Designing a minibinder against a bacterial peroxiredoxin

The target was a bacterial thioredoxin-dependent peroxiredoxin.

Target sequence: MPNIGDKAPDFNLLDQNLERVELKKMLAKGKTLLVFYPGNDTPVCTAQLCDYRDHYAGFQKLGVQIYGISIAPTETQANLKFSEKYHFPFPLLNDYDGRVTKSYQVMSMLGMPKRALFLLSEDGTILYKHVESLPIFRKAGEELLQELQEAIAKAPAAAPASGHH

Starting binder sequence: DKYEKMKKILFIVLTIAMAAVMEARYFAKKGNFGQAEKILSGLKTLKREVKENPDASEEAEDVVKDAIKYTKDIIKKYKSQ

Backbone model:
Amino acid sequence: MPNIGDKAPDFNLLDQNLERVELKKMLAKGKTLLVFYPGNDTPVCTAQLCDYRDHYAGFQKLGVQIYGISIAPTETQANLKFSEKYHFPFPLLNDYDGRVTKSYQVMSMLGMPKRALFLLSEDGTILYKHVESLPIFRKAGEELLQELQEAIAKAPAAAPASGHH
Amino acid sequence: DKYEKMKKILFIVLTIAMAAVMEARYFAKKGNFGQAEKILSGLKTLKREVKENPDASEEAEDVVKDAIKYTKDIIKKYKSQ
Repeated sequence: MPNIGDKAPDFNLLDQNLERVELKKMLAKGKTLLVFYPGNDTPVCTAQLCDYRDHYAGFQKLGVQIYGISIAPTETQANLKFSEKYHFPFPLLNDYDGRVTKSYQVMSMLGMPKRALFLLSEDGTILYKHVESLPIFRKAGEELLQELQEAIAKAPAAAPASGHH
Repeated sequence: DKYEKMKKILFIVLTIAMAAVMEARYFAKKGNFGQAEKILSGLKTLKREVKENPDASEEAEDVVKDAIKYTKDIIKKYKSQ
């Protein structure tokens, strides 16, 4: 179970423009917030991601990069259409086969990602974790920023580079 | 077979919990805390039933626990207005 203090599972996924996003490369640029959500273009997912878009300056001030992760059919441009419609300033990654969602243990038995948030340090250590059991719940951007700031402040000195266990 | 039964129970529990949360929010927002507390009591009963059901998944237990937490928080929020 990936918990606070564990090394986050690695991944290499395509974004909405079909460009490769490798977690290790993103972590080299700074702290990373992973946003798992059940699916595109639903009212709750839209409200959540728009809220984080509207608070994007706050995440930038914390030095936090945002990546959305969901499951969509590979033959559709659903992620691109969703991103363009709402002007998301952060990538939407497609976990096509659900492997990343399963490795983070946030896959529902009903076959979709639970709404979940993971803040990763630059060395891949999980600093913050929040998982919603009901798809109608979401963490508001203002509350999330406060909780991420608290998690960053509580983080120990940089963890060892070795994270394979 | 058992996995399918667990999925069916999860779907039923999720449906009940979402309906309960929405109704509790409605009543709490209108100041009808009696009805909201009644819904909370029903969720606590559901939590016990799910916990005692050997075919209920951990996910089903989490759904009810989080529905209870939300319902308590929403009642507290509107009572403080």

All structures and changes in binding described here came from computation, not measurement.

The first variant combined D1S, K5T, I39T and Y70H, and was predicted to boost binding. Only position 70, on the binder's third helix, steadily touched the target (residues numbered above 100 are always the target's). Tyr70 had rested against Phe137; His70 kept that contact and added a hydrogen bond to Glu132, while binder Asp66 gained one to the Ser133 backbone. A compact polar ring plausibly suited this spot, though its effect was not isolated. This variant became the baseline.

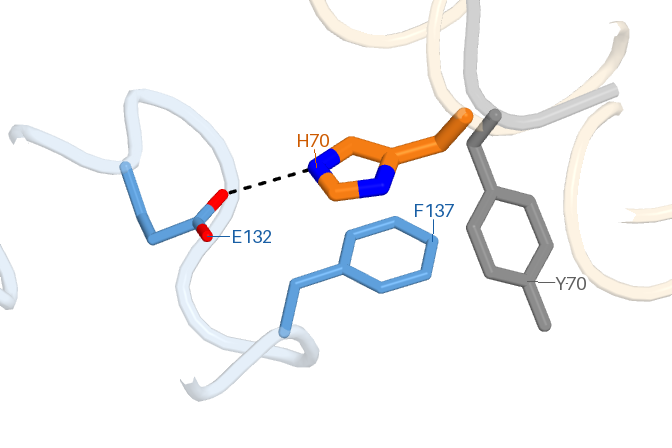
Y70H near target Glu132 and Phe137, with the old side chain gray, the new one orange and target residues blue. These views use one predicted model apiece and draw its polar contacts as dashes; a bond that most other predictions lack is treated as absent in the text.

L14F, A17G and S57T left predicted binding about the same. On the first helix, Phe14 reached Leu110 and Pro135 as well as Leu134, which leucine had already touched. However, Thr57 only grazed Met109, where serine had packed, and binder Val63 lost Ser133 and Leu134. Gains and losses may have cancelled, and the baseline stayed.

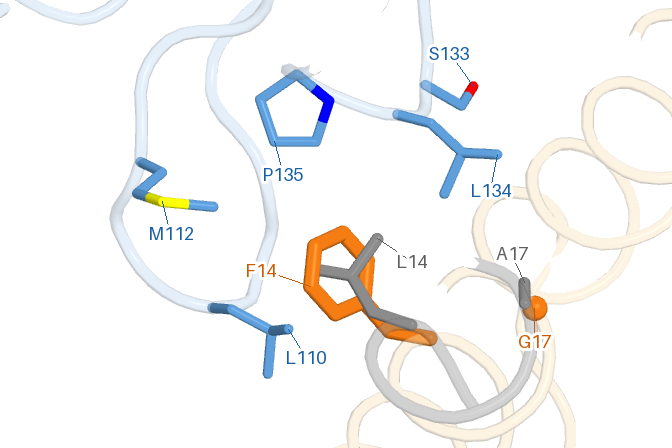
L14F and A17G with target Leu110, Met112, Ser133, Leu134 and Pro135.

Together, V21Y, D62Q, A67F and H70W were predicted to diminish binding sharply. The variant could not be placed reliably on the target, so its contacts were unknown. Val21 and His70 had both touched Phe137, and Ala67 lay near Leu134, so larger rings may have overcrowded this patch.

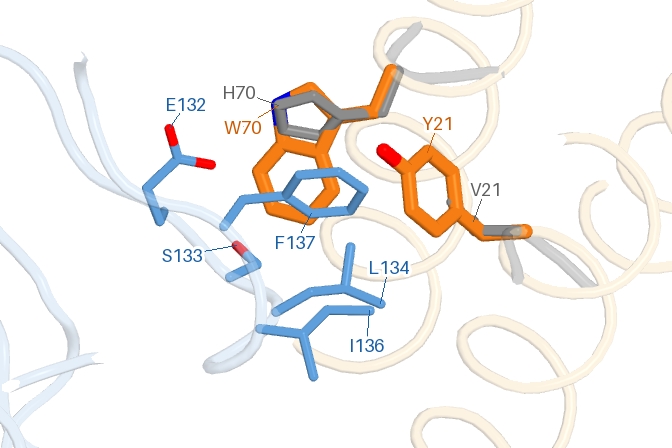
H70W and V21Y laid onto the baseline pose, near target Glu132, Ile136 and Phe137.

Next came M22F, T45K and E49Q, which were predicted to boost binding. Met22, on the first helix, had only brushed Ile136, whereas Phe22 packed against it, perhaps because a rigid ring offered a broader hydrophobic surface. Positions 45 and 49 on the second helix made no lasting target contact, but could have contributed indirectly. All three replacements entered the baseline.

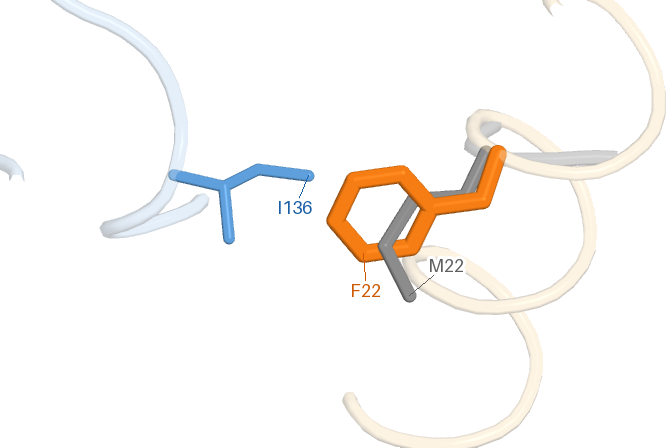
M22F beside target Ile136.

With M18L, D55N and E58Q, predicted binding hardly moved. Met18 had touched Pro135 and Ile136; Leu18 touched Leu134 and Ile136, while binder Leu14 and Ala67 lost Leu134. This looked like an even trade of hydrophobic contacts, with positions 55 and 58 outside the interface. The replacements were not kept.

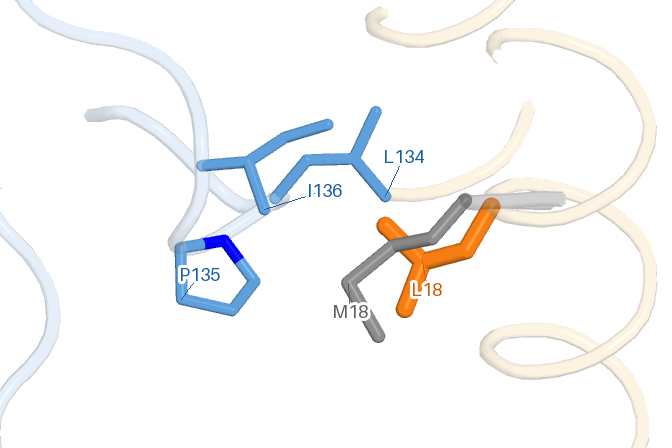
M18L with target Leu134, Pro135 and Ile136.

The combination of L10F, L14I and D62N was predicted to diminish binding greatly. Each new residue kept its predecessor's partners, including Met109 and Leu110 for Phe10, so the local contacts did not explain the drop. Elsewhere, binder Glu59 lost its hydrogen bond to Ser108, Tyr3 left Met109 and Ala67 left Leu134. Differently shaped side chains may have altered how the helices sat.

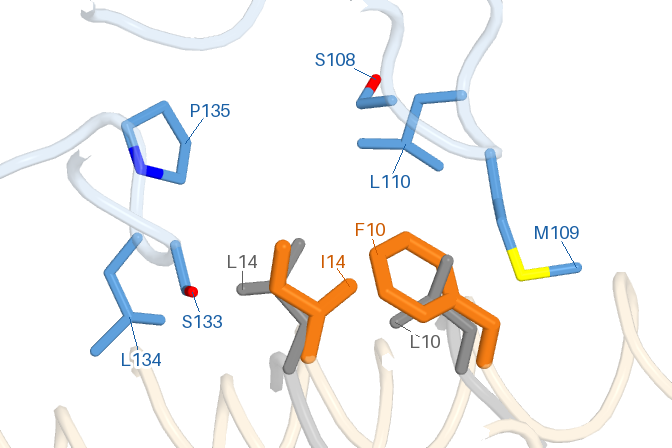
L10F and L14I with target Ser108 to Leu110 and Ser133 to Pro135.

For M6F, F22V and D66K, the prediction was severely diminished binding, with no dependable bound arrangement. Asp66 had been close to the negatively charged Glu132, which might make lysine look attractive. But it had also hydrogen-bonded to the side chain and backbone of Ser133, a role a long, positive side chain could hardly copy. Shrinking Phe22 may have cost packing on Ile136 too.

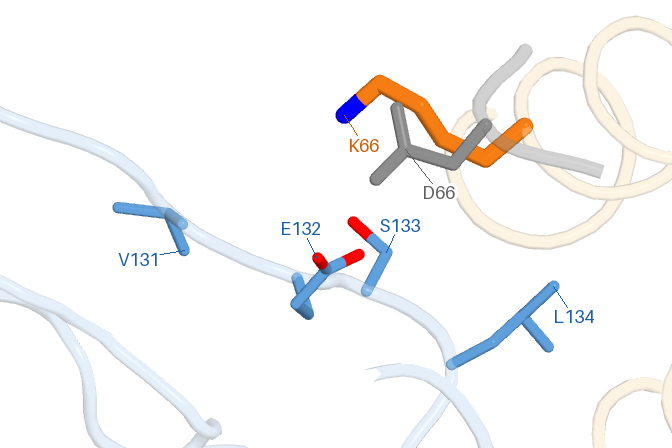
D66K with target Val131, Glu132, Ser133 and Leu134.

A variant carrying Y3L, A17S and S57P was predicted to diminish binding. Leu3 scarcely reached Met109, against which the larger tyrosine had rested, although binder Met6 now packed there. Pro57 retained the binder loop's contact with Met109. Ser17 put a hydroxyl near hydrophobic Leu134, and binder Ala67 lost that residue, so poorer packing at either patch could have been responsible.

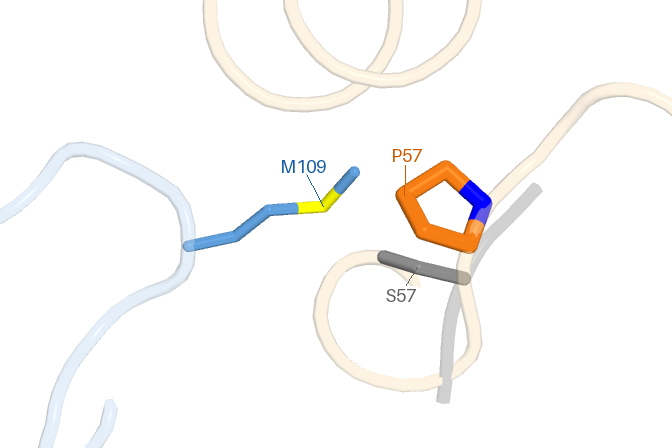
S57P beside target Met109.

L10M, F22N, E59S and H70Q were predicted to diminish binding steeply, and the binder's position became uncertain. Glu59, on the third helix, had hydrogen-bonded to Ser108 and the Met109 backbone while lying against Lys114. Serine was probably too short to do the same, and polar Asn22 seemed a poor partner for Ile136.

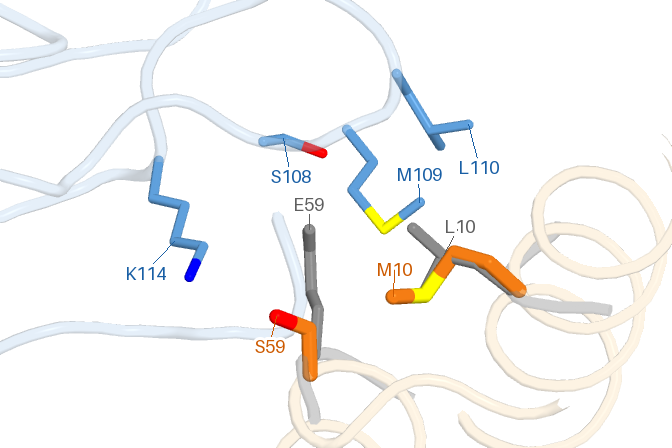
E59S and L10M laid onto the baseline pose, with target Ser108, Met109, Leu110 and Lys114.

Restoring starting residues through F22M, K45T, Q49E and H70Y was predicted to diminish binding. Met22 still met Ile136 and Tyr70 still met Phe137, but the hydrogen bond to Glu132 disappeared, as did the one between Asp66 and the Ser133 backbone. This mirrored the first variant and supported a role for His70, without separating it from the other reversions.

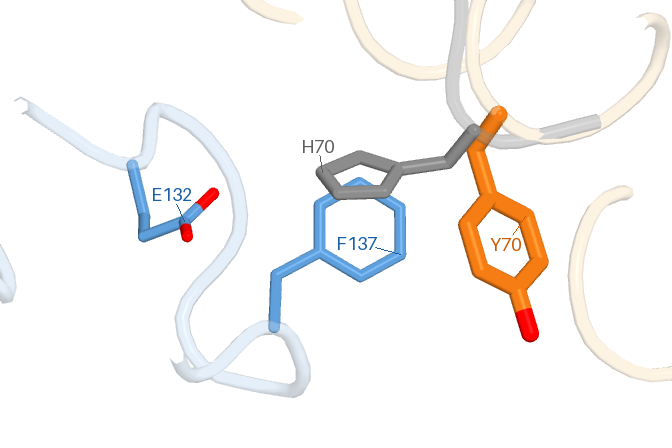
H70Y with target Glu132 and Phe137.

Predicted binding was greatly diminished in the K7A, L10M and M18R variant, for which no trustworthy complex emerged. Alanine removed the long side chain that Lys7 had laid against Met109, and arginine brought a charge to where Met18 had met nonpolar Pro135 and Ile136. Either could have hurt, as could reshaping Leu10.

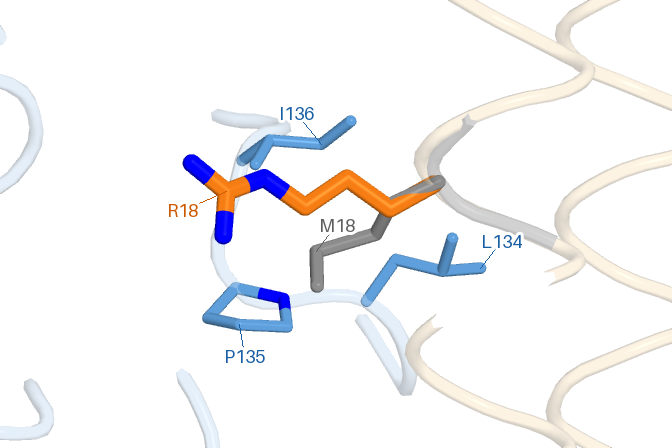
M18R laid onto the baseline pose, with target Leu134, Pro135 and Ile136.

The replacements M18F, E59Q and D66P were predicted to diminish binding markedly, leaving the new contacts unresolved. Proline lacks a backbone NH and tends to disrupt helices, and it could not reproduce Asp66's hydrogen bonds to Ser133. Gln59 also gave up the negative charge near Lys114, so several causes were plausible.

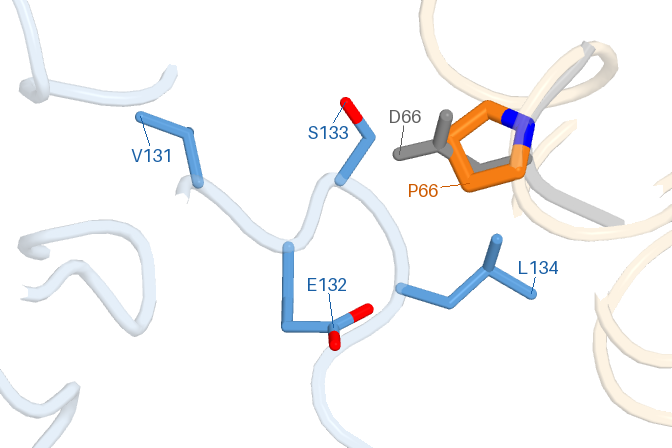
D66P laid onto the baseline pose, with target Val131 to Leu134.

When Y3Q, K7F, E59I and D62Y were combined, binding was predicted to diminish drastically. No convincing pose was found. Isoleucine could not supply Glu59's side-chain hydrogen bonds, and Tyr3 and Lys7 had both touched Met109, so the hold on that target loop was probably disturbed from several sides.

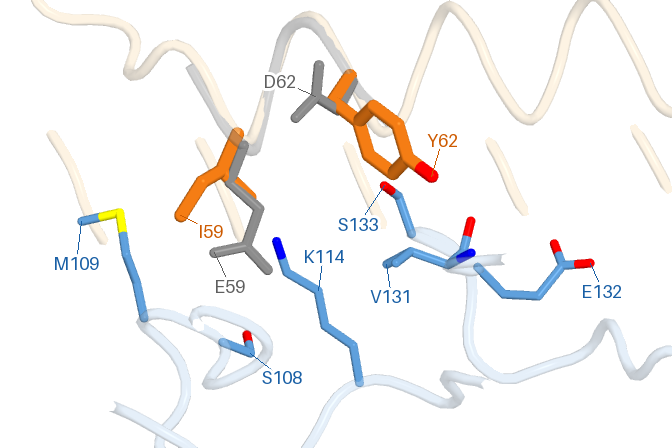
E59I and D62Y laid onto the baseline pose, near target Ser108, Met109, Lys114 and Ser133.

T5K, L10A, F22I and H70Y strongly diminished predicted binding and gave no reliable placement. Alanine was probably too small to fill Leu10's place against Met109 and Leu110. The variant also surrendered Phe22 and the His70 bond to Glu132, so the loss could not be pinned on position 10 alone.

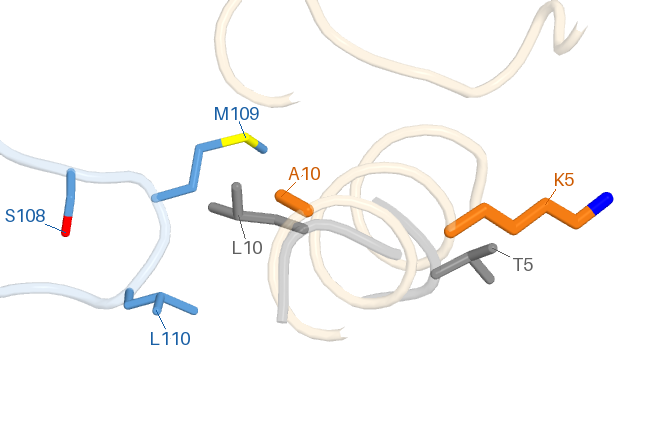
L10A and T5K with target Ser108, Met109 and Leu110.

The set L10D, F22L and E59D was predicted to diminish binding by a wide margin. Asp10 put a charge beside Met109 and lost Leu110, while binder Tyr3 and Lys7 came away from Met109. Leu22 still touched Ile136. The shorter Asp59 formed a salt bridge with Lys114 but lost the hydrogen bonds to Ser108 and Met109, suggesting that glutamate's reach mattered beyond its charge.

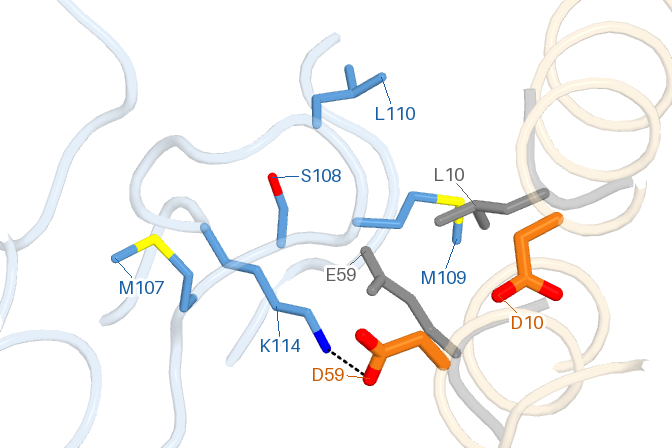
E59D and L10D with target Met107 to Leu110 and Lys114.

The best design overall was the fourth variant, carrying D1S, K5T, M22F, I39T, T45K, E49Q and Y70H. Its interface was modelled with confidence, and these replacements together were predicted to boost binding greatly over the start.

Final binder sequence: SKYETMKKILFIVLTIAMAAVFEARYFAKKGNFGQAEKTLSGLKKLKRQVKENPDASEEAEDVVKDAIKHTKDIIKKYKSQ

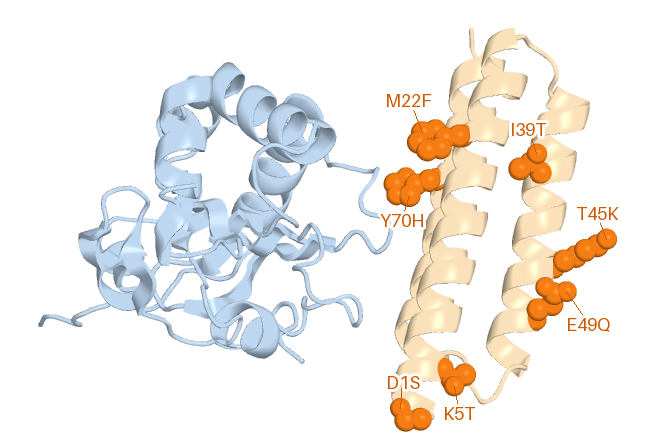
The final complex, with the target pale blue, the binder pale orange and side chains that differ from the start as orange spheres.

The predictions favored a binder whose first and third helices covered two target loops. At target Met109 and Leu110, that meant Leu10, supported by aromatic Tyr3, long Lys7 and small Ser57, with Glu59 reaching Ser108 and the Met109 backbone. Along target Leu134 to Phe137, it meant nonpolar residues at binder positions 14, 18, 21, 22, 63 and 67, with phenylalanine at 22 in the best design and some latitude for phenylalanine at 14 or leucine at 18. Beside that patch, Asp66 and His70 supplied hydrogen bonds to Ser133 and Glu132, respectively.

The predictions disfavored variants that replaced Leu10, Glu59 or Asp66, put charges against the hydrophobic patches, or crowded large rings around Phe137. Because replacements always came in groups, these preferences were inferred from patterns rather than established for single residues.